# Side-chain replacements in an antibody Fv against a SiaC family protein

The target is a bacterial protein containing a SiaC family regulatory phosphoprotein domain, and the sequence used may cover only part of the protein. The site is a mostly helical surface, with a hydrophobic patch beside a run of charged and polar residues and loops at its edges. All structures and effects on binding here are estimates from a predictive model, and none is measured.

Target sequence: MQALKSERTSVTPEVVFSPAEQLLRIEGECYPENPLPFFTPLLAMLGQYLEASQPARFVAEVKLQYINSASTMGLRSLFELLDHAGSKGTDIRVLWAFDEEDDAIEELGADLVEDFANLVLERQPYSN

Starting Fv: VH: QVQLVQSGAEVKKPGASVKVSCKASGYFIVFFTVHWVRQAPGQGLEYMGWIIPALGTPNYAQKFQGRVTMTRDTSISTVYMEVRRLRSDDTAVYYCATMYRRNEVWGQGTLVTVSS VL: DIVMTQSPSSLSASVGDRVTITCRASQNVSKYAHWYQHEPGKAPKLLIYATSKLAGGVTSRFSGSGSGTDFTLTISTLQPEDFATYYCLQHRKGQGTFGGGTKVDIK

Predicted structure:
Amino acid sequence: MQALKSERTSVTPEVVFSPAEQLLRIEGECYPENPLPFFTPLLAMLGQYLEASQPARFVAEVKLQYINSASTMGLRSLFELLDHAGSKGTDIRVLWAFDEEDDAIEELGADLVEDFANLVLERQPYSN
Amino acid sequence: QVQLVQSGAEVKKPGASVKVSCKASGYFIVFFTVHWVRQAPGQGLEYMGWIIPALGTPNYAQKFQGRVTMTRDTSISTVYMEVRRLRSDDTAVYYCATMYRRNEVWGQGTLVTVSS
Amino acid sequence: DIVMTQSPSSLSASVGDRVTITCRASQNVSKYAHWYQHEPGKAPKLLIYATSKLAGGVTSRFSGSGSGTDFTLTISTLQPEDFATYYCLQHRKGQGTFGGGTKVDIK
């Protein structure tokens, strides 16, 4: 599986996928009016990798300063793909970075993993 | 406001196949795992399986493995569920749903009648 | 597959009664049990998700509790529109299993 880097835009985050390191990193802000062009290829790539490689472990690092409601649906779908891989034996860790003063982002991470039995969410508060 | 609209009622003979469509009004079908549930007359709800439209990969409940095929066409926001080698006990109302907490949406149901 | 054993299969009650329905999973499903209301001719309606969380637009006279293998739906004050069939659903591993249903009839 080939590594991929997607540059951030004014409304979408940077994405770095490193299959050799079993790592996906998402950083920035995510508020496009139409989330499909951003999420559709990301979900397809991640899902195909997890199905084909079935790695022993996988880490998703997520650092979002802002996300709109439409993109939250896409992020939940990403968590669902990770959970599916976890149910098949992959040790899934989600590193959830948030400004320690941003209760909304902190709560979003907790809410997103609440429905998923096979994800481990690790809180990563930061200071500005 | 996603709505799920299913294809119309069907009457089939034993041994035939039926393919039910489920179309999302809205552009987010790729984000929603679509679940299929049926209810035979006088019976409870029965879970059939699900499909992730972004992957096209289905997951079937054990009872339906080998007889059911779930597919999608994301270009028209539609998923499909096909039951092959129909038996009289496959007579049921078939539902598609996005079981997504605050955004849970069910289709209106499709009656499939299997009679000789 | 995880079996959900729902009890009772039916009950009769009057408007204003408190109704309690139980569901037992054959394996630990953590908090991933959900409750649905179903009327003939309509799609099922989610009432409670993740054991105790109220679905959007659902009146607070419905409540859920439990954990692991044992789950309860409670209707605090039965109303005329609550005469329906109720189902529990477990959905821990991405495949679901419904309980057998509880029909709530008017007494």
């Amino acid at each position: 599986m080939q590594a991929l880097k997607s540059e951030r835009t004014s409304v979408t985050p940077e994405v770095v996928f490193s299959p050799a390191e079993q790592l996906l990193r998402i950083e920035g802000e995510c508020y496009p009016e139409n989330p499909l062009p951003f999420f559709t290829p990301l979900l397809a790539m991640l899902g195909q990798y997890l199905e084909a490689s079935q790695p022993a472990r996988f880490v998703a690092e997520v650092k979002l300063q802002y996300i709109n409601s439409a993109s939250t649906m896409g992020l939940r779908s990403l968590f669902e793909l990770l959970d599916h891989a976890g149910s098949k034996g992959t040790d899934i860790r989600v590193l959830w970075a948030f400004d320690e003063e941003d209760d909304a982002i902190e709560e979003l991470g907790a809410d997103l993993v609440e429905d998923f039995a096979n994800l481990v969410l690790e809180r990563q508060p930061y200071s500005n | 406001q996603v709505q799920l609209v299913q294809s119309g009622a069907e009457v089939k003979k034993p041994g035939a196949s039926v393919k039910v469509s489920c179309k999302a009004s809205g552009y987010f079908i790729v984000f929603f795992t679509v679940h299929w549930v049926r209810q035979a007359p006088g019976q409870g709800l029965e879970y059939m399986g699900w499909i992730i439209p972004a992957l096209g990969t289905p997951n079937y409940a054990q009872k339906f493995q080998g007889r059911v095929t779930m597919t999608r066409d994301t270009s028209i926001s539609t998923v499909y569920m096909e039951v092959r080698r129909l038996r009289s006990d496959d007579t049921a109302v078939y539902y598609c749903a996005t079981m997504y907490r605050r955004n849970e949406v069910w289709g209106q149901g499709t009656l499939v009648t299997v009679s000789s | 597959d995880i079996v959900m054993t729902q009890s009772p299969s039916s009950l009769s009650a009057s408007v204003g009664d408190r109704v309690t329905i139980t569901c037992r999973a054959s394996q630990n499903v953590s908090k991933y049990a959900h409750w649905y209301q179903h009327e003939p001719g309509k799609a099922p309606k989610l009432l409670i998700y993740a054991t105790s969380k109220l679905a959007g637009g659902v009146t607070s006279r419905f409540s859920g509790s439990g954990s692991g293998t044992d789950f309860t739906l409670t209707i605090s004050t039965l109303q005329p529109e609550d005469f329906a069939t109720y189902y529990c659903l477990q959905h821990r591993k991405g495949q679901g299993t419904f309980g057998g249903g509880t029909k709530v009839d008017i007494k």

Residues are numbered sequentially along each chain, not by an antibody numbering scheme. Binder residues are marked VH or VL.

In the starting model, VH F28, V30 and F31 cover the hydrophobic patch around target P35, L36 and M73. CDR-H2 lies against target L43, G47, L81 and H84, while VL reaches the target loop from E114 to A117. Each step modifies the parent sequence, meaning the best design up to that point, and is compared with it.

## VH Y100L

With VH Y100L in CDR-H3, predicted affinity is essentially unchanged. Leucine packs against target R76 as tyrosine does, suggesting that this contact needs neither the ring nor its hydroxyl. VH F28 loses contact with target M73. The parent sequence stays as it is.

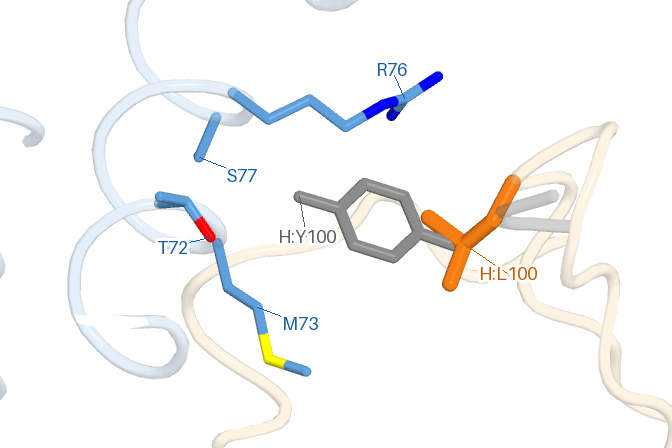
VH Y100L near target M73, R76 and S77, with the old side chain in gray, the new one in orange and target residues in blue. Here and below, any dashes link polar atoms that lie close in one sampled model; the discussion ignores those that don't recur across predictions.

## VL G94R

The CDR-L3 replacement VL G94R is predicted to bind more tightly. Glycine makes no stable contact, whereas arginine lies along target E80, D83, H84 and S87 and forms salt bridges with E80 and D83. A long, positive side chain reaching this acidic helix face plausibly explains the gain, which comes despite VH F28 leaving target M73. The replacement enters the parent sequence.

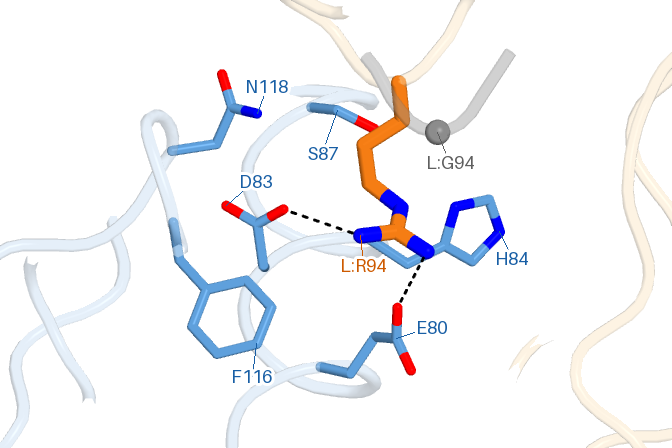
VL G94R with target E80, D83, H84 and S87.

## VH T33S and VH L55I

Predicted affinity falls sharply when VH T33S and VH L55I are combined. In the parent, VH T33 in CDR-H1 hydrogen-bonds to target E80, and VH L55 in CDR-H2 packs against target G47 and L81. The variant has no reliably placed complex, so its contacts cannot be read and the loss cannot be assigned to either replacement. Neither is kept.

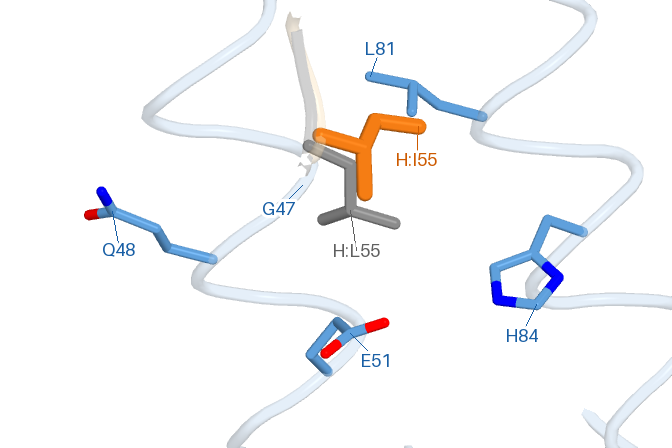
VH L55I near target G47, E51 and L81, with the variant superimposed on the parent's pose.

## VH T33S and VL A33L

Pairing VH T33S with VL A33L gives a design predicted to bind far more weakly. VL A33, in CDR-L1, has no lasting target contact in the parent, and the model again cannot position the variant with confidence. Suspicion falls on VH T33S, which is shared with the previous step, although a bulkier residue at VL 33 could also disturb its loop. The pair is discarded.

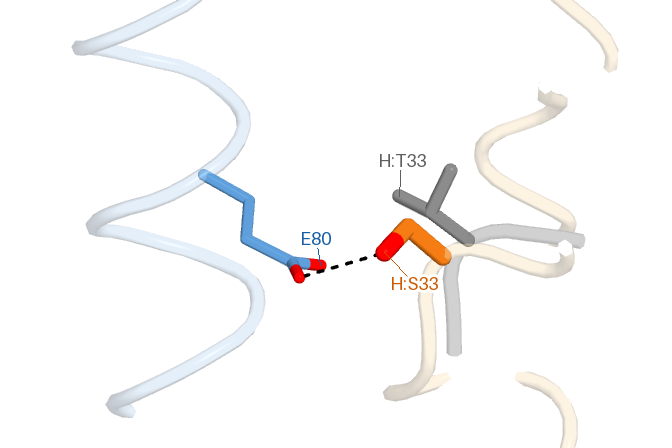
VH T33S and target E80.

## VL R92F

VL R92F, in CDR-L3, raises predicted affinity. The arginine only grazes target A117, and the phenylalanine makes no consistent target contact in this model. The contacts therefore do not explain the gain, and an effect on loop shape or local charge is only a possibility. VL F92 is carried forward.

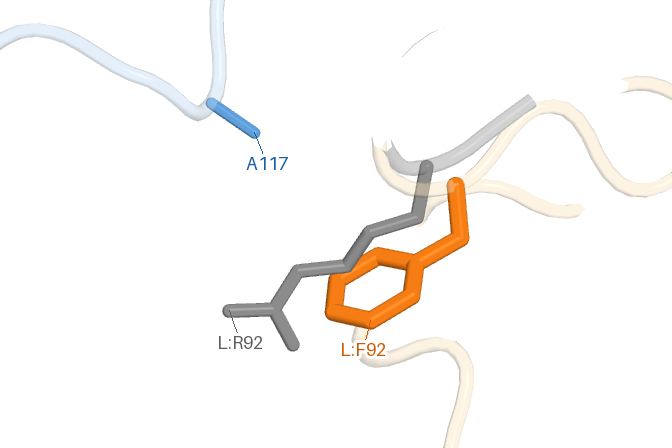
VL R92F and target A117.

## VH L55I and VH Y100W

Together, VH L55I and VH Y100W are predicted to bind more tightly. At VH 55, isoleucine keeps leucine's packing on target G47 and L81 but gives up target E51. At VH 100, tryptophan retains target R76 and also reaches M73, as suits a broad ring lying over long, flexible side chains. That added surface may help, but the step does not separate the two replacements. Both join the parent sequence.

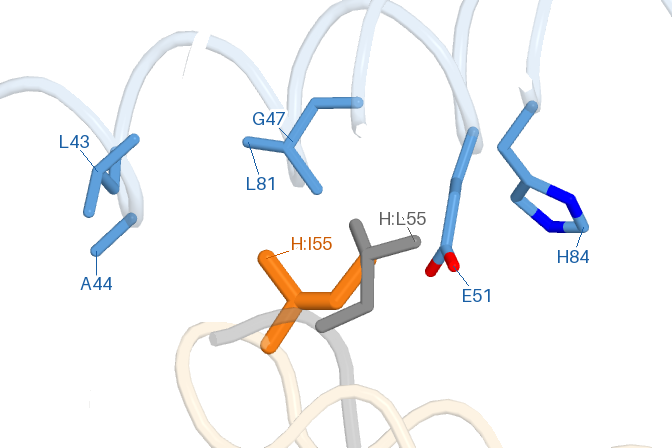
VH L55I with target G47, E51 and L81.

## VH A54V and VH T57F

The CDR-H2 pair VH A54V and VH T57F lowers predicted affinity. Valine packs against target L43, just as alanine does. VH T57 only brushes target E51 and H84, while phenylalanine packs on E51, and VH F28 regains target M73. A nonpolar ring against a carboxylate may be unfavorable, though this step alone cannot single it out. The parent sequence is retained.

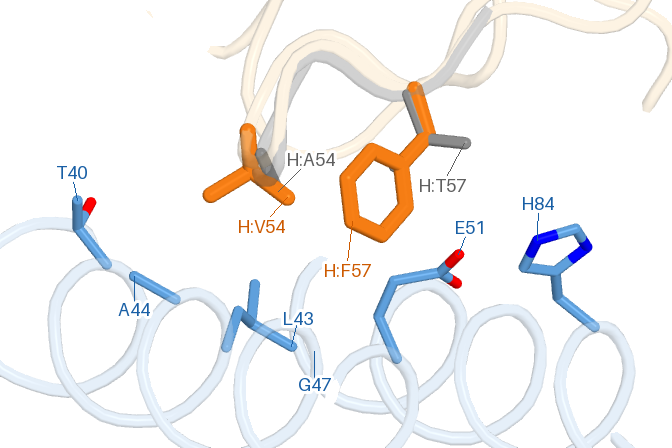
VH A54V and VH T57F with target L43, A44, E51 and H84.

## VH I55H, VL Y32M and VL R94V

A design carrying VH I55H, VL Y32M and VL R94V is predicted to bind much more weakly. Histidine at VH 55 keeps target G47 but trades L81 for A44. Methionine at VL 32, in CDR-L1, holds target A117 and loses D115. Valine at VL 94 touches only target H84 and cannot form salt bridges with E80 and D83.

A new hydrogen bond from the VH F31 backbone to target S77 evidently does not compensate. Each replacement removes a contact and any could contribute to the loss. None is adopted.

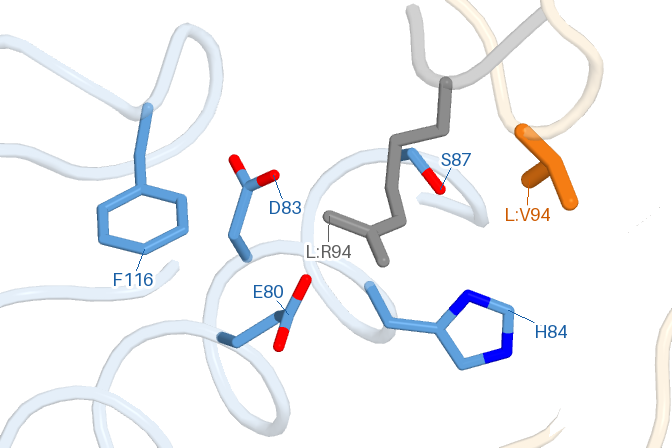
VL R94V with target E80, D83, H84 and S87.

## VH T57F

On its own, VH T57F causes a large fall in predicted affinity. The ring packs against target Q48 and E51, where threonine makes only light contact with E51 and H84. The likely cost is crowding polar groups, or shielding them from water, without offering a hydrogen bond. This also makes VH T57F the probable liability in its earlier pairing with VH A54V. The parent keeps threonine.

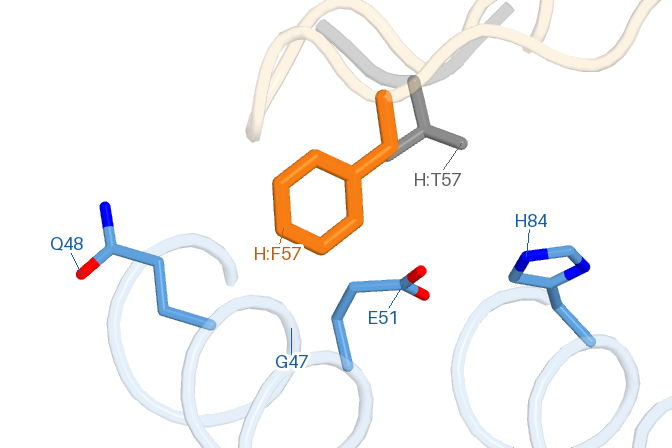
VH T57F with target Q48, E51 and H84.

## VH T33S

VH T33S alone is predicted to bind far more weakly. Serine preserves the hydrogen bond to target E80 and adds another through the backbone. Further hydrogen bonds appear from the VH F31 backbone to target S77 and from VL Y32 to the backbone of target F116. However, VL R94 loses its packing on target E80 and its salt bridges with E80 and D83.

Threonine's methyl group may hold the local geometry that supports this network. The replacement is large enough in effect to account for both earlier losses involving it, and it is not kept.

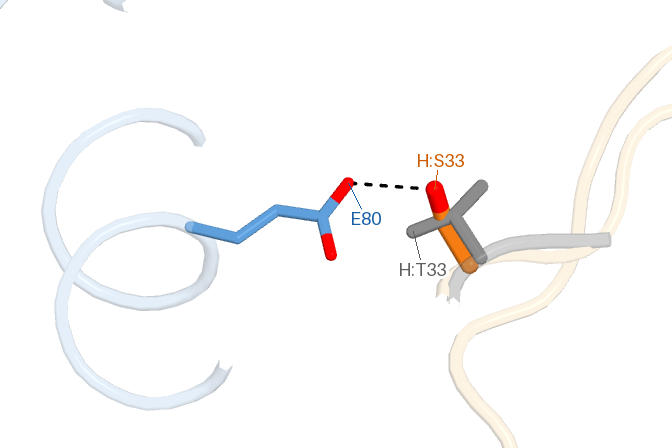
The single replacement VH T33S beside target E80.

## VL R94N

Predicted affinity falls with VL R94N. Asparagine hydrogen-bonds to target S87 but gives up arginine's packing along the helix and its salt bridges with target E80 and D83. VH I52 also loses target H84, while VH I55 gains target A44. As with glycine and valine, a shorter, neutral residue appears to make poorer use of this position. Arginine remains in the parent sequence.

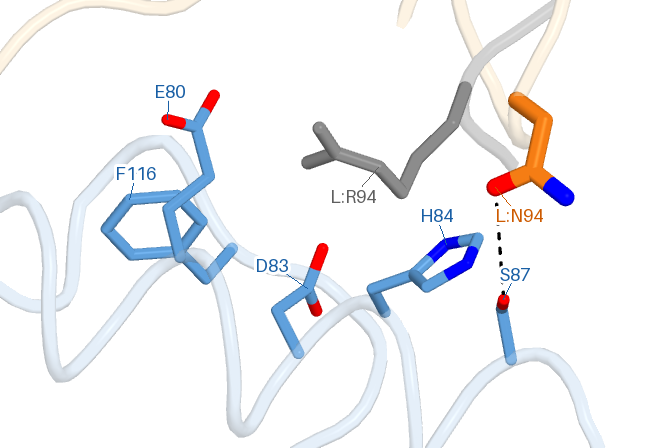
VL R94N with target E80, D83, H84 and S87.

## VH T57F and VL Q95S

Combining VH T57F with VL Q95S lowers predicted affinity steeply. Phenylalanine again lies against target E51, and neither glutamine nor serine at VL 95 in CDR-L3 engages the target steadily. VL R94 loses its salt bridges with target E80 and D83, while VL Y32 gains a hydrogen bond to the backbone of target A117. The loss resembles that of VH T57F alone, leaving the effect of VL Q95S unresolved. Both are dropped.

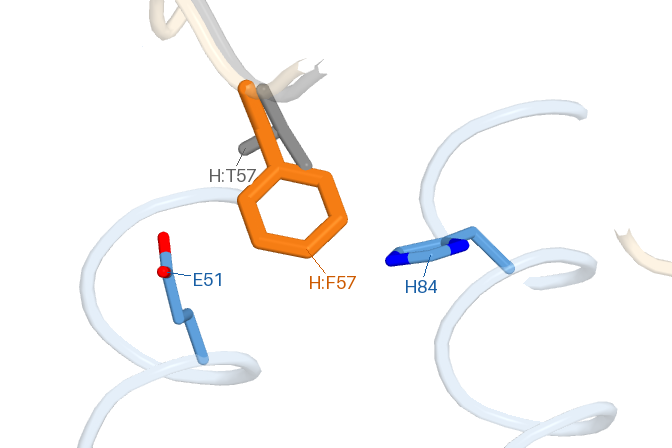
VH T57F with target E51 and H84.

## VH I55Y

The VH I55Y variant is predicted to bind more weakly. Tyrosine keeps target G47 but leaves the hydrophobic L81 for the polar Q48 and E51, and VH I52 loses target H84. Histidine at this position also lacked the L81 contact. An aliphatic side chain seems to fit between these helices better than a ring does, and the parent keeps isoleucine.

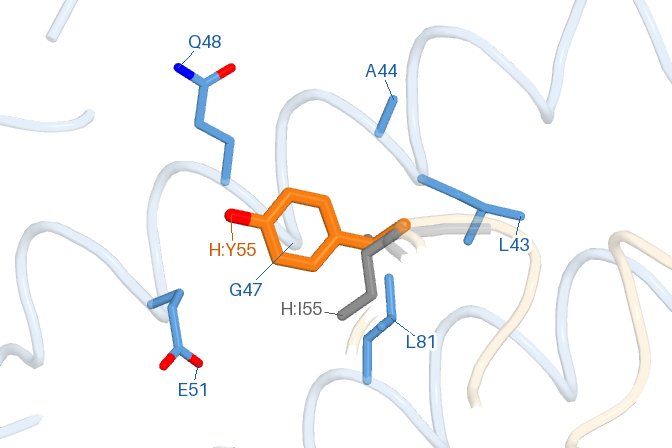
VH I55Y with target G47, Q48, E51 and L81.

## VH A54V, VH N103L and VL K93T

Predicted affinity rises with VH A54V, VH N103L and VL K93T together. Valine extends the packing at VH 54 from target L43 to A44. Neither residue at VH 103 in CDR-H3 has a stable target contact, and threonine at VL 93 in CDR-L3 loses lysine's faint touch on target N118.

Elsewhere, VH I55 gains target A44 and the VH F31 backbone hydrogen-bonds to target S77. VL R94 picks up target K88 and releases E80, so that salt bridge appears dispensable here, and VH R101 leaves target D115. Closer packing around target A44 may contribute, but no replacement is isolated. All three are carried forward.

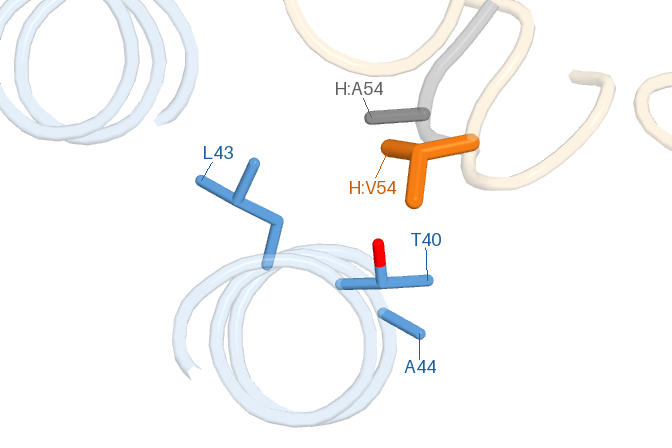
VH A54V with target T40, L43 and A44.

## The final design and what the target favors

The best design carries VH A54V, L55I, Y100W and N103L with VL R92F, K93T and G94R. It is predicted to bind far more tightly than the starting Fv, and its interface is modelled with confidence.

Final Fv: VH: QVQLVQSGAEVKKPGASVKVSCKASGYFIVFFTVHWVRQAPGQGLEYMGWIIPVIGTPNYAQKFQGRVTMTRDTSISTVYMEVRRLRSDDTAVYYCATMWRRLEVWGQGTLVTVSS VL: DIVMTQSPSSLSASVGDRVTITCRASQNVSKYAHWYQHEPGKAPKLLIYATSKLAGGVTSRFSGSGSGTDFTLTISTLQPEDFATYYCLQHFTRQGTFGGGTKVDIK

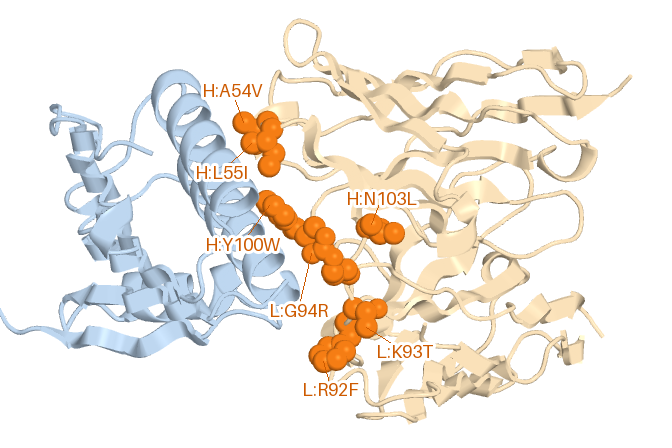
The final complex, with the target in pale blue, the Fv in pale orange and side chains that differ from the start as orange spheres.

The predictions favor hydrophobic coverage of the helices. VH F31, never varied, spans target P35, L36, F39, L43, M73 and G74. Compact aliphatic residues at VH 52, 54 and 55 cover target L43, A44, G47 and L81. VH W50 meets target H84, and VH W100 lies over target R76, S77 and E80. At the edge, VL Y32 and F92 rest on target A117.

The polar parts of the site favor small hydroxyl-bearing residues and long, positive ones. In the final model, VH T33 hydrogen-bonds to target E80 and VH T57 to target E51. VH R101 pairs with target D83, while VH R102 and VL K53 pair with target E114, although VH R102 also sits near the like-charged target R76. Arginine is the preferred residue tried at VL 94, even as its partners shift toward target S87 and K88.

The predictions argue against serine at VH 33, phenylalanine at VH 57, tyrosine at VH 55 and short, neutral residues at VL 94. Added contacts alone are a poor guide, since extra hydrogen bonds and extra packing both occur in designs predicted to bind more weakly.